Mutating a Nanobody Against a RelE/ParE Family Toxin

The target, a type II toxin-antitoxin system RelE/ParE family toxin from Microbacterium: MTKKWVRTRTTAETELQSAIAYYLDEGAADAALGLVDEFEAALDAIGSHPTIGSPRLEIELGIPGVRVFALRTYPYVIIYFDTPEFVDVRHVLHSSRDIPNRLAD

The starting nanobody: QVQLQESGGGLVQPGGSLRLSCAASGSIIGLKDAGWYRQAPGKQREPVAISLPGYPSTYAEPVKGRFTISRDNAQNKVYLQMNSLKPEDTAVYYCWLRRPGSREMSWGQGTQVTVSS

This is the structural model for those sequences.
């Protein structure tokens, strides 16, 4: 089972940094570190098993290949596309956000 | 075991600058995550800056645009450049780090920064 290359888009990197900054401003640097640890583990899991994320939005919105991976400890989801050549991570969003609207961009 | 030694603290006038240094020694294989906390008199310890390999540095709101964290992985050092200092920046500044493969944070003993007019 070959691990797929995982590419993180600038938008997703910016969104992750905003989440880190949020936890820092809450005085919770341990939560910021935990978020990053869990995010990196999630990317590792997605690279090993690209179909691990939910295809719910592909079904609901008709967007081919889109998958959603929810972090376990933190209220964030990873929005990615499983392409033949690599995994394309497009967003890291708070799970309370209007995800379909963000994808329509 | 990892030992951390902060240096570079002192007394400075408002608007001034200081550069803190944190040297890691002992049984260290390298640096992964590193950062700075501060604790002002009568206040809770608060994070200041985080440096994570492969990510842009992240800063607490009160210090954004004034403080810059940097690192020298070859020498196992972490720095905090503090510009445009204000009296509210007066605190003991602590560095911390995590080694590759460990979730445990190692902490320094702190260095006093005093900003007074």
């Amino acid at each position: 089972m070959t691990k797929k290359w995982v590419r993180t888009r600038t938008t997703a990197e910016t969104e992750l940094q905003s989440a880190i900054a949020y936890y820092l401003d809450e005085g919770a640097a341990d939560a910021a570190l935990g978020l990053v640890d869990e995010f990196e583990a999630a990317l590792d899991a997605i690279g090993s098993h690209p179909t691990i994320g939910s295809p719910r939005l592909e079904i609901e919105l008709g967007i081919p290949g889109v998958r959603v991976f929810a972090l376990r400890t933190y209220p964030y989801v990873i929005i990615y596309f499983d392409t033949p050549e690599f995994v394309d991570v497009r967003h890291v969003l708070h799970s309370s956000r209007d995800i379909p609207n963000r994808l329509a961009d | 075991q990892v030992q951390l030694q902060e240096s570079g603290g002192g007394l400075v006038q408002p608007g001034g600058s200081l550069r803190l240094s944190c040297a890691a020694s002992g049984s260290i294989i390298g640096l992964k995550d590193a950062g700075w906390y501060r604790q002002a008199p009568g206040k809770q310890r608060e994070p200041v800056a985080i440096s994570l390999p492969g990510y842009p540095s992240t800063y607490a709101e009160p210090v954004k645009g004034r403080f810059t964290i940097s690192r020298d992985n070859a020498q196992n050092k972490v720095y905090l450049q503090m510009n445009s200092l204000k009296p509210e920046d007066t605190a003991v500044y602590y560095c911390w780090l995590r080694r590759p493969g460990s979730r445990e944070m190692s902490w320094g003993q702190g260095t006093q920064v005093t900003v007074s007019s």

The site was a mostly helical surface running from target L16 to E40. It combined the hydrophobic L16, I20, L24, L33 and V36 with the acidic D25, D30, D37 and E40. Residues are numbered sequentially along each chain, without an antibody numbering scheme.

Every structure and every gain, loss or tie described here was computed, not measured. Each mutant was compared with the parent, the best design up to that point, and replaced it only if it did better.

1. The mutations Y59W and R98Y gave a poorer predicted binder. In the parent, Y59 in CDR2 only grazed target L24, whereas R98 in CDR3 packed against target L33 and formed a salt bridge with target D37. The mutant could not be placed reliably on the toxin. Tyrosine lacks arginine's charge, a plausible cause, although the bulkier tryptophan may have contributed.

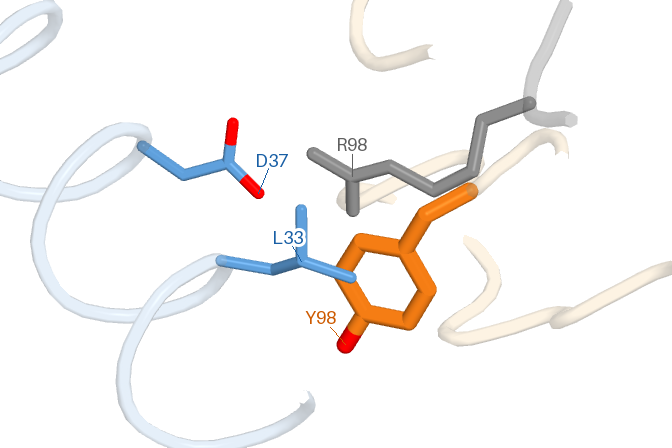
R98Y beside target L33 and D37, with the old side chain gray, the new one orange and target residues blue. Dashes in these pictures mark polar contacts in a single prediction; the text counts only contacts that most of the models share.

2. With I50T and T58Y, both in CDR2, predicted affinity was essentially unchanged. Position 50 still touched target L24. The tyrosine kept its own L24 contact and hydrogen-bonded to target D25, but gave up threonine's packing on target I20 and A21. Other contacts were both made and broken, and the changes may have cancelled out.

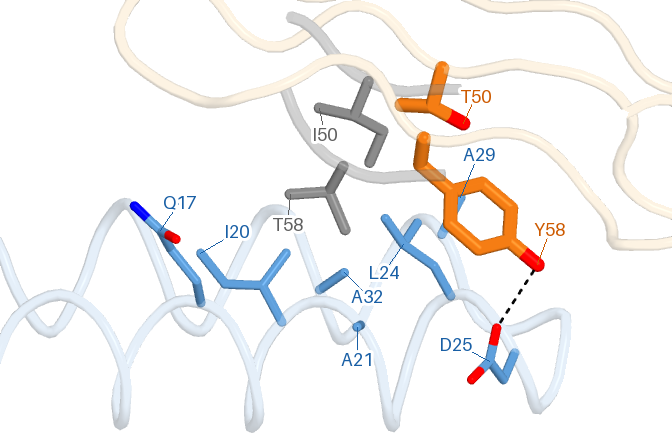
T58Y and I50T with target Q17, I20, A21, L24 and D25.

3. S57P in CDR2 and R103P in CDR3 together left predicted affinity about level. Either residue at 57 merely brushed target Q17. The proline at 103 lost a salt bridge to target D37, and binder P56 slipped off Q17, while binder Y37 gained a hydrogen bond to the backbone of target A29. That salt bridge therefore seemed dispensable.

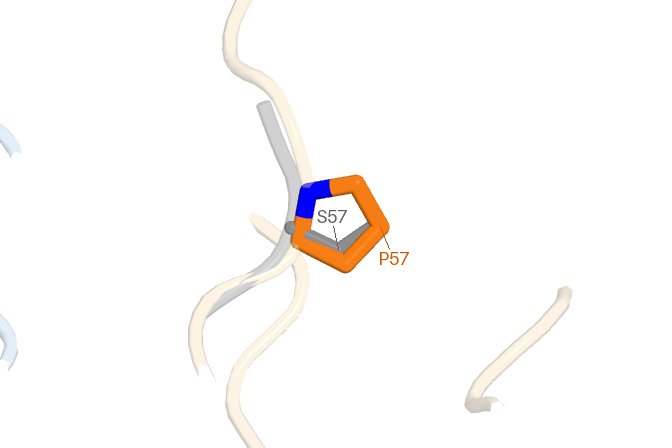
S57P, with no target residue near enough to draw.

4. W96F in CDR3 increased predicted affinity, and this mutant became the parent. The tryptophan had packed against target L33; phenylalanine touched L33 and A29 only lightly, but binder L52 now reached L33 too. The smaller ring may have let neighboring side chains settle around this leucine.

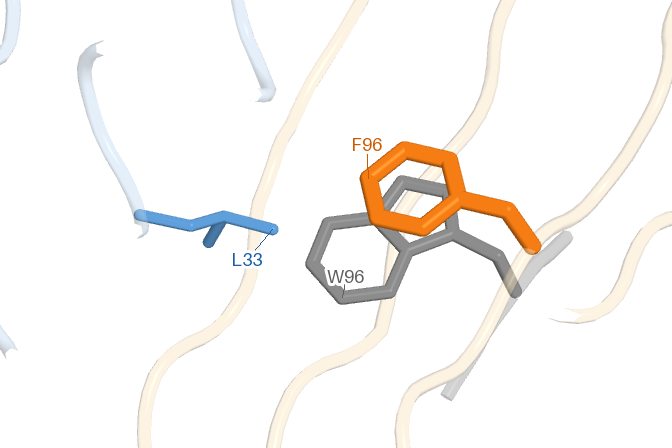
W96F next to target L33.

5. Predicted affinity decreased sharply with D33M in CDR1 and T58R. Binder D33 had rested against target L33, and binder T58 against target I20, A21 and L24. The mutant had no dependable modelled pose. A long, charged arginine might suit that nonpolar patch badly, but its effect could not be separated from the methionine's.

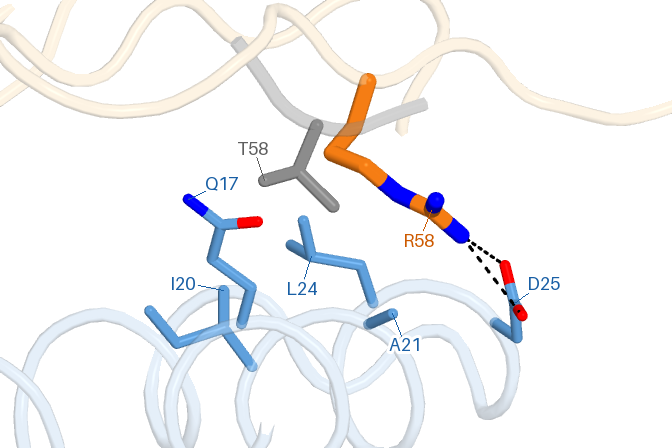
T58R with target Q17, I20, A21, L24 and D25.

6. The CDR2 mutant Y55L was a much poorer predicted binder. The tyrosine had packed against target L16, V36 and E40 and hydrogen-bonded to E40; with leucine, the position of the nanobody became uncertain. Leucine is hydrophobic but shorter and has no hydroxyl, so the site probably needed the ring's reach, its hydrogen bond, or both.

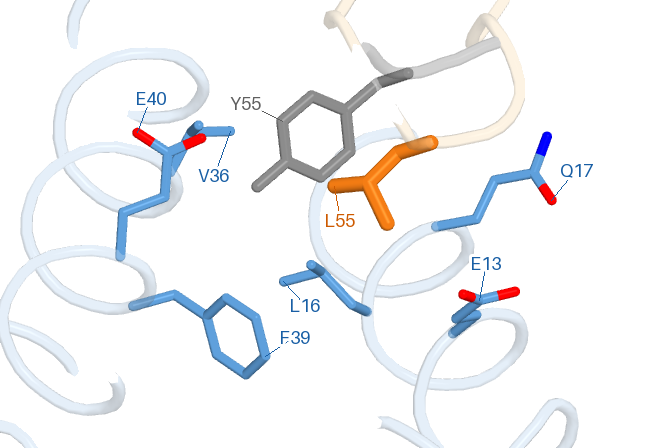
Y55L with target L16, V36, E40 and their neighbors.

7. Combining Y59F with F96K caused a large decrease in predicted affinity. Both original residues made only light contacts, Y59 with target L24 and D25, and F96 with target A29 and L33. No convincing complex emerged. Placing a charged lysine beside nonpolar residues was the likelier problem, since the other mutation removed only a hydroxyl.

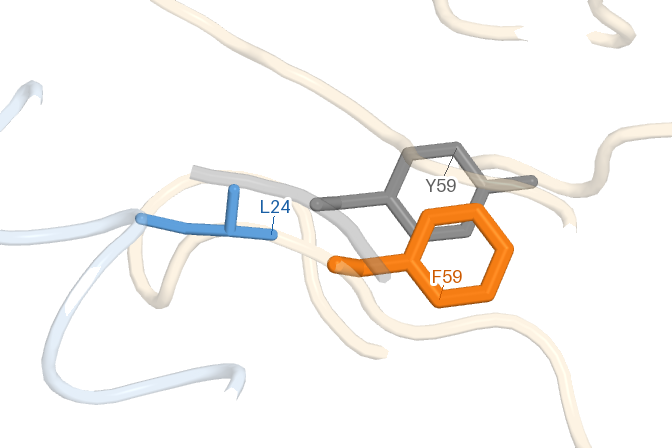
Y59F near target L24.

8. D33N and P100K produced a better predicted binder, and both were carried forward. The asparagine preserved packing on target L33 while removing a negative charge near target D37. In CDR3, where proline had made no lasting contact, lysine formed a salt bridge with target E40, and adjacent binder G101 gained a backbone hydrogen bond to D37. Both mutations suited an acidic surface, so neither could be credited alone.

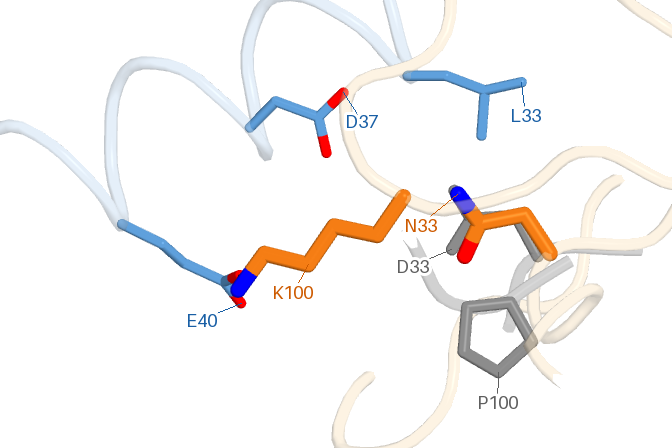
D33N and P100K with target L33, D37 and E40.

9. Predicted affinity decreased with P56N in CDR2 and G101E in CDR3. The proline's packing on target Q17 dwindled to a glancing contact, and position 101 lost its backbone hydrogen bond to target D37. Glutamate also brought negative charge toward an acidic region and may have restricted a backbone that glycine had left flexible.

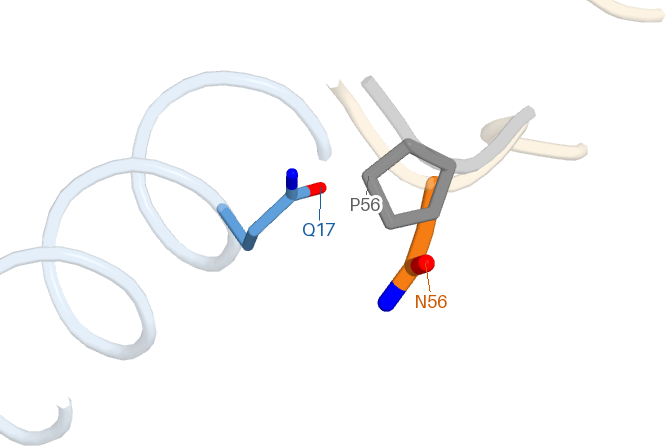
P56N beside target Q17.

10. M105I in CDR3 made a far poorer predicted binder. In this parent the methionine lay against target D30, whereas isoleucine only skimmed target L33. Binder L52 also lost its L33 contact, and a new backbone hydrogen bond from binder S57 to target Q17 did not compensate. The shorter, branched side chain probably could not reproduce methionine's flexible fit.

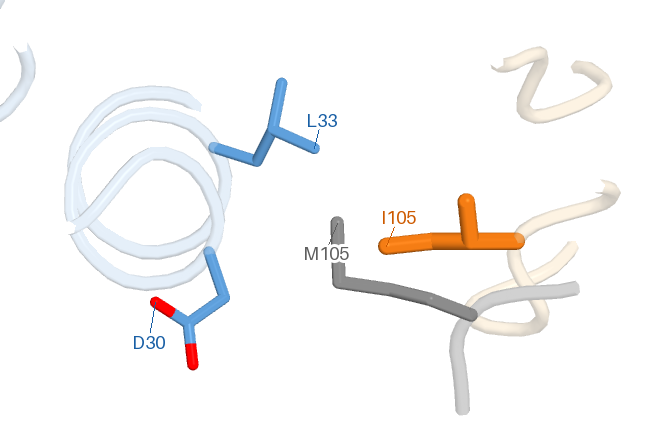
M105I with target D30 and L33.

11. With I28N in CDR1 and R103P, predicted affinity increased, giving a new parent. Neither position held a persistent target contact before or after; R103 had already lost its salt bridge in the preceding parent. The contacts did not explain the gain, though an effect on loop shape was possible.

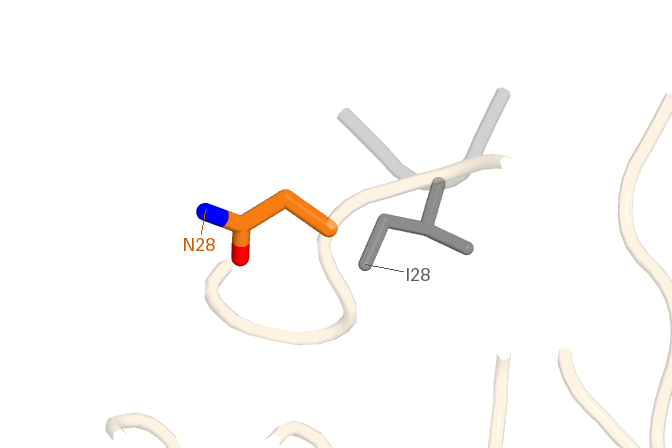
I28N, with the earlier binder superimposed on the new pose and no target residue near enough to draw.

12. A34V in CDR1 was neutral for predicted affinity, and alanine was retained. Neither side chain engaged the toxin consistently, so the two extra methyl groups apparently added nothing to the interface.

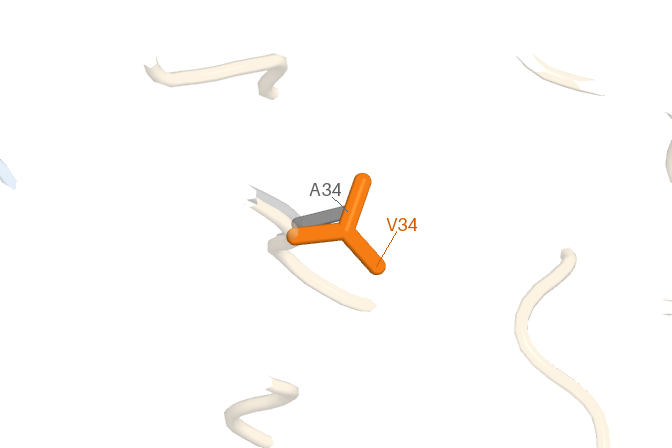
A34V, with no target residue within drawing range.

13. The mutant carrying L52F in CDR2 and R98K was a much poorer predicted binder. Phenylalanine kept leucine's contacts with target L33 and V36 and added I20, while lysine kept both the L33 packing and the salt bridge to target D37. Binder I50 and M105 also reached L33, but binder Y37 lost its hydrogen bond to target A29. The contacts hardly accounted for so large a decline; the ring may have crowded the interface, or lysine may have paired less well than arginine.

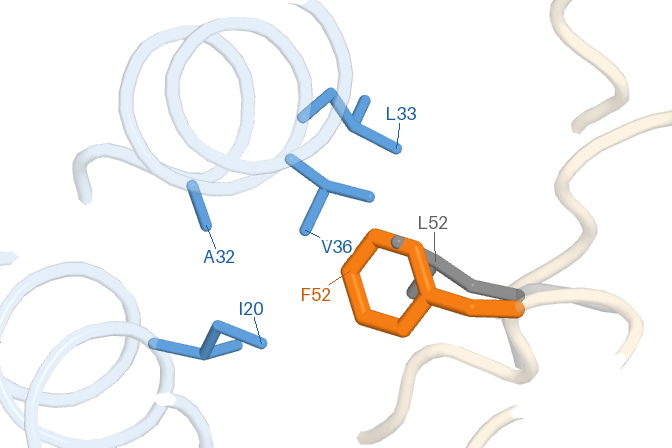
L52F with target I20, A32, L33 and V36.

14. L52I and R99Q increased predicted affinity, and this mutant became the parent. Isoleucine packed against target L33 and V36, as leucine had, and position 99 in CDR3 had no stable contact in either form. A subtly better fit at 52 or a change in CDR3 could have been responsible, but the contacts did not distinguish them.

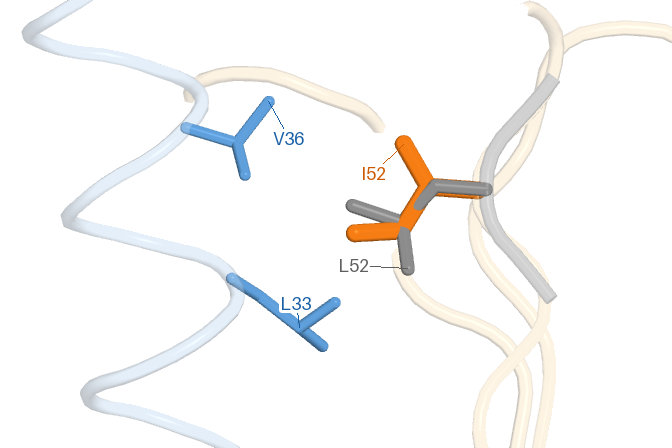
L52I against target L33 and V36.

15. R98F decreased predicted affinity severely. The ring still packed against target L33, but the salt bridge to target D37 disappeared, as did the contact between binder F96 and L33. Hydrophobic packing alone thus seemed insufficient at 98, consistent with the tyrosine in mutant 1.

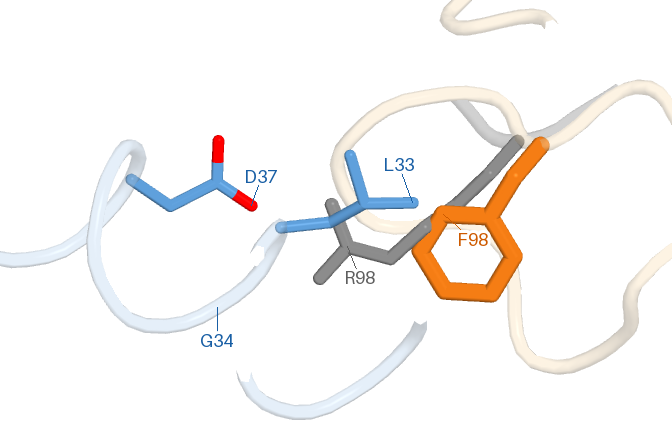
R98F with target L33, G34 and D37.

16. Y59F on its own made no appreciable difference to predicted affinity and was not adopted. Both rings made only marginal contact with target L24. The hydroxyl appeared unnecessary, which pointed to F96K as the main liability in mutant 7.

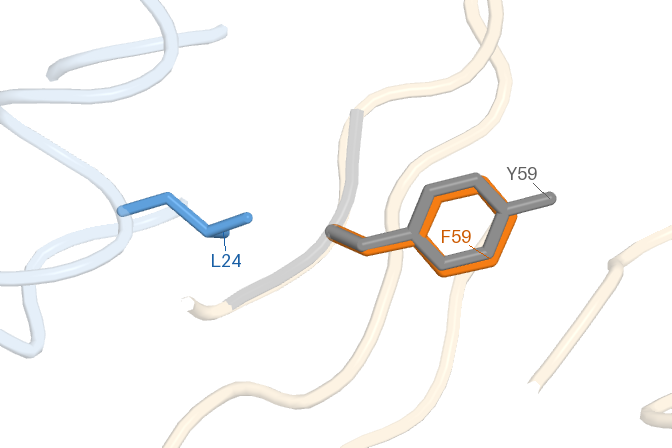
Y59F alongside target L24.

The best design was mutant 14, carrying I28N, D33N, L52I, W96F, R99Q, P100K and R103P. It was a far better predicted binder than the starting nanobody, and its interface was modelled with confidence.

Its sequence: QVQLQESGGGLVQPGGSLRLSCAASGSNIGLKNAGWYRQAPGKQREPVAISIPGYPSTYAEPVKGRFTISRDNAQNKVYLQMNSLKPEDTAVYYCFLRQKGSPEMSWGQGTQVTVSS

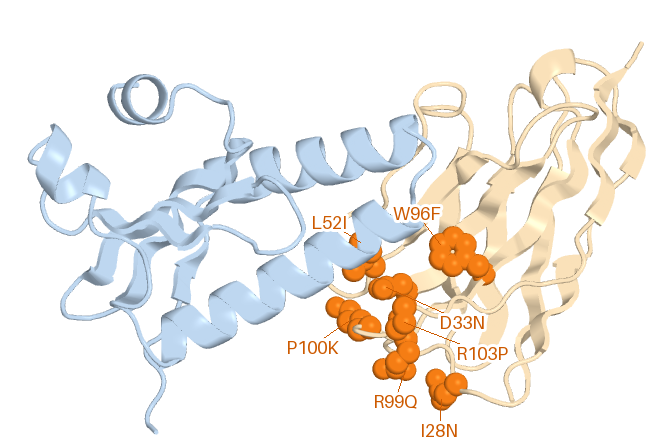
The final complex, with the target pale blue, the binder pale orange and side chains that differ from the start as orange spheres.

The predictions favored a closely fitted hydrophobic center bordered by partners for the toxin's acidic residues. Binder I52 and F96 covered target L33, with I52 also reaching V36, while binder P47, I50 and T58 covered target L24 and binder Y37 held target A29. The clearest preferences were for tyrosine at binder position 55, spanning target L16, V36 and E40; arginine at 98, pairing with target D37; methionine at 105, against target D30; and phenylalanine over tryptophan at 96. Neutral N33 and positively charged K100 were favored as a pair.

The changes to avoid, by these predictions, were leucine at 55, isoleucine at 105 and an aromatic residue at 98. Evidence from double mutants also cautioned against a charge at 58 or 96, a large ring at 52, and an acidic residue in place of G101.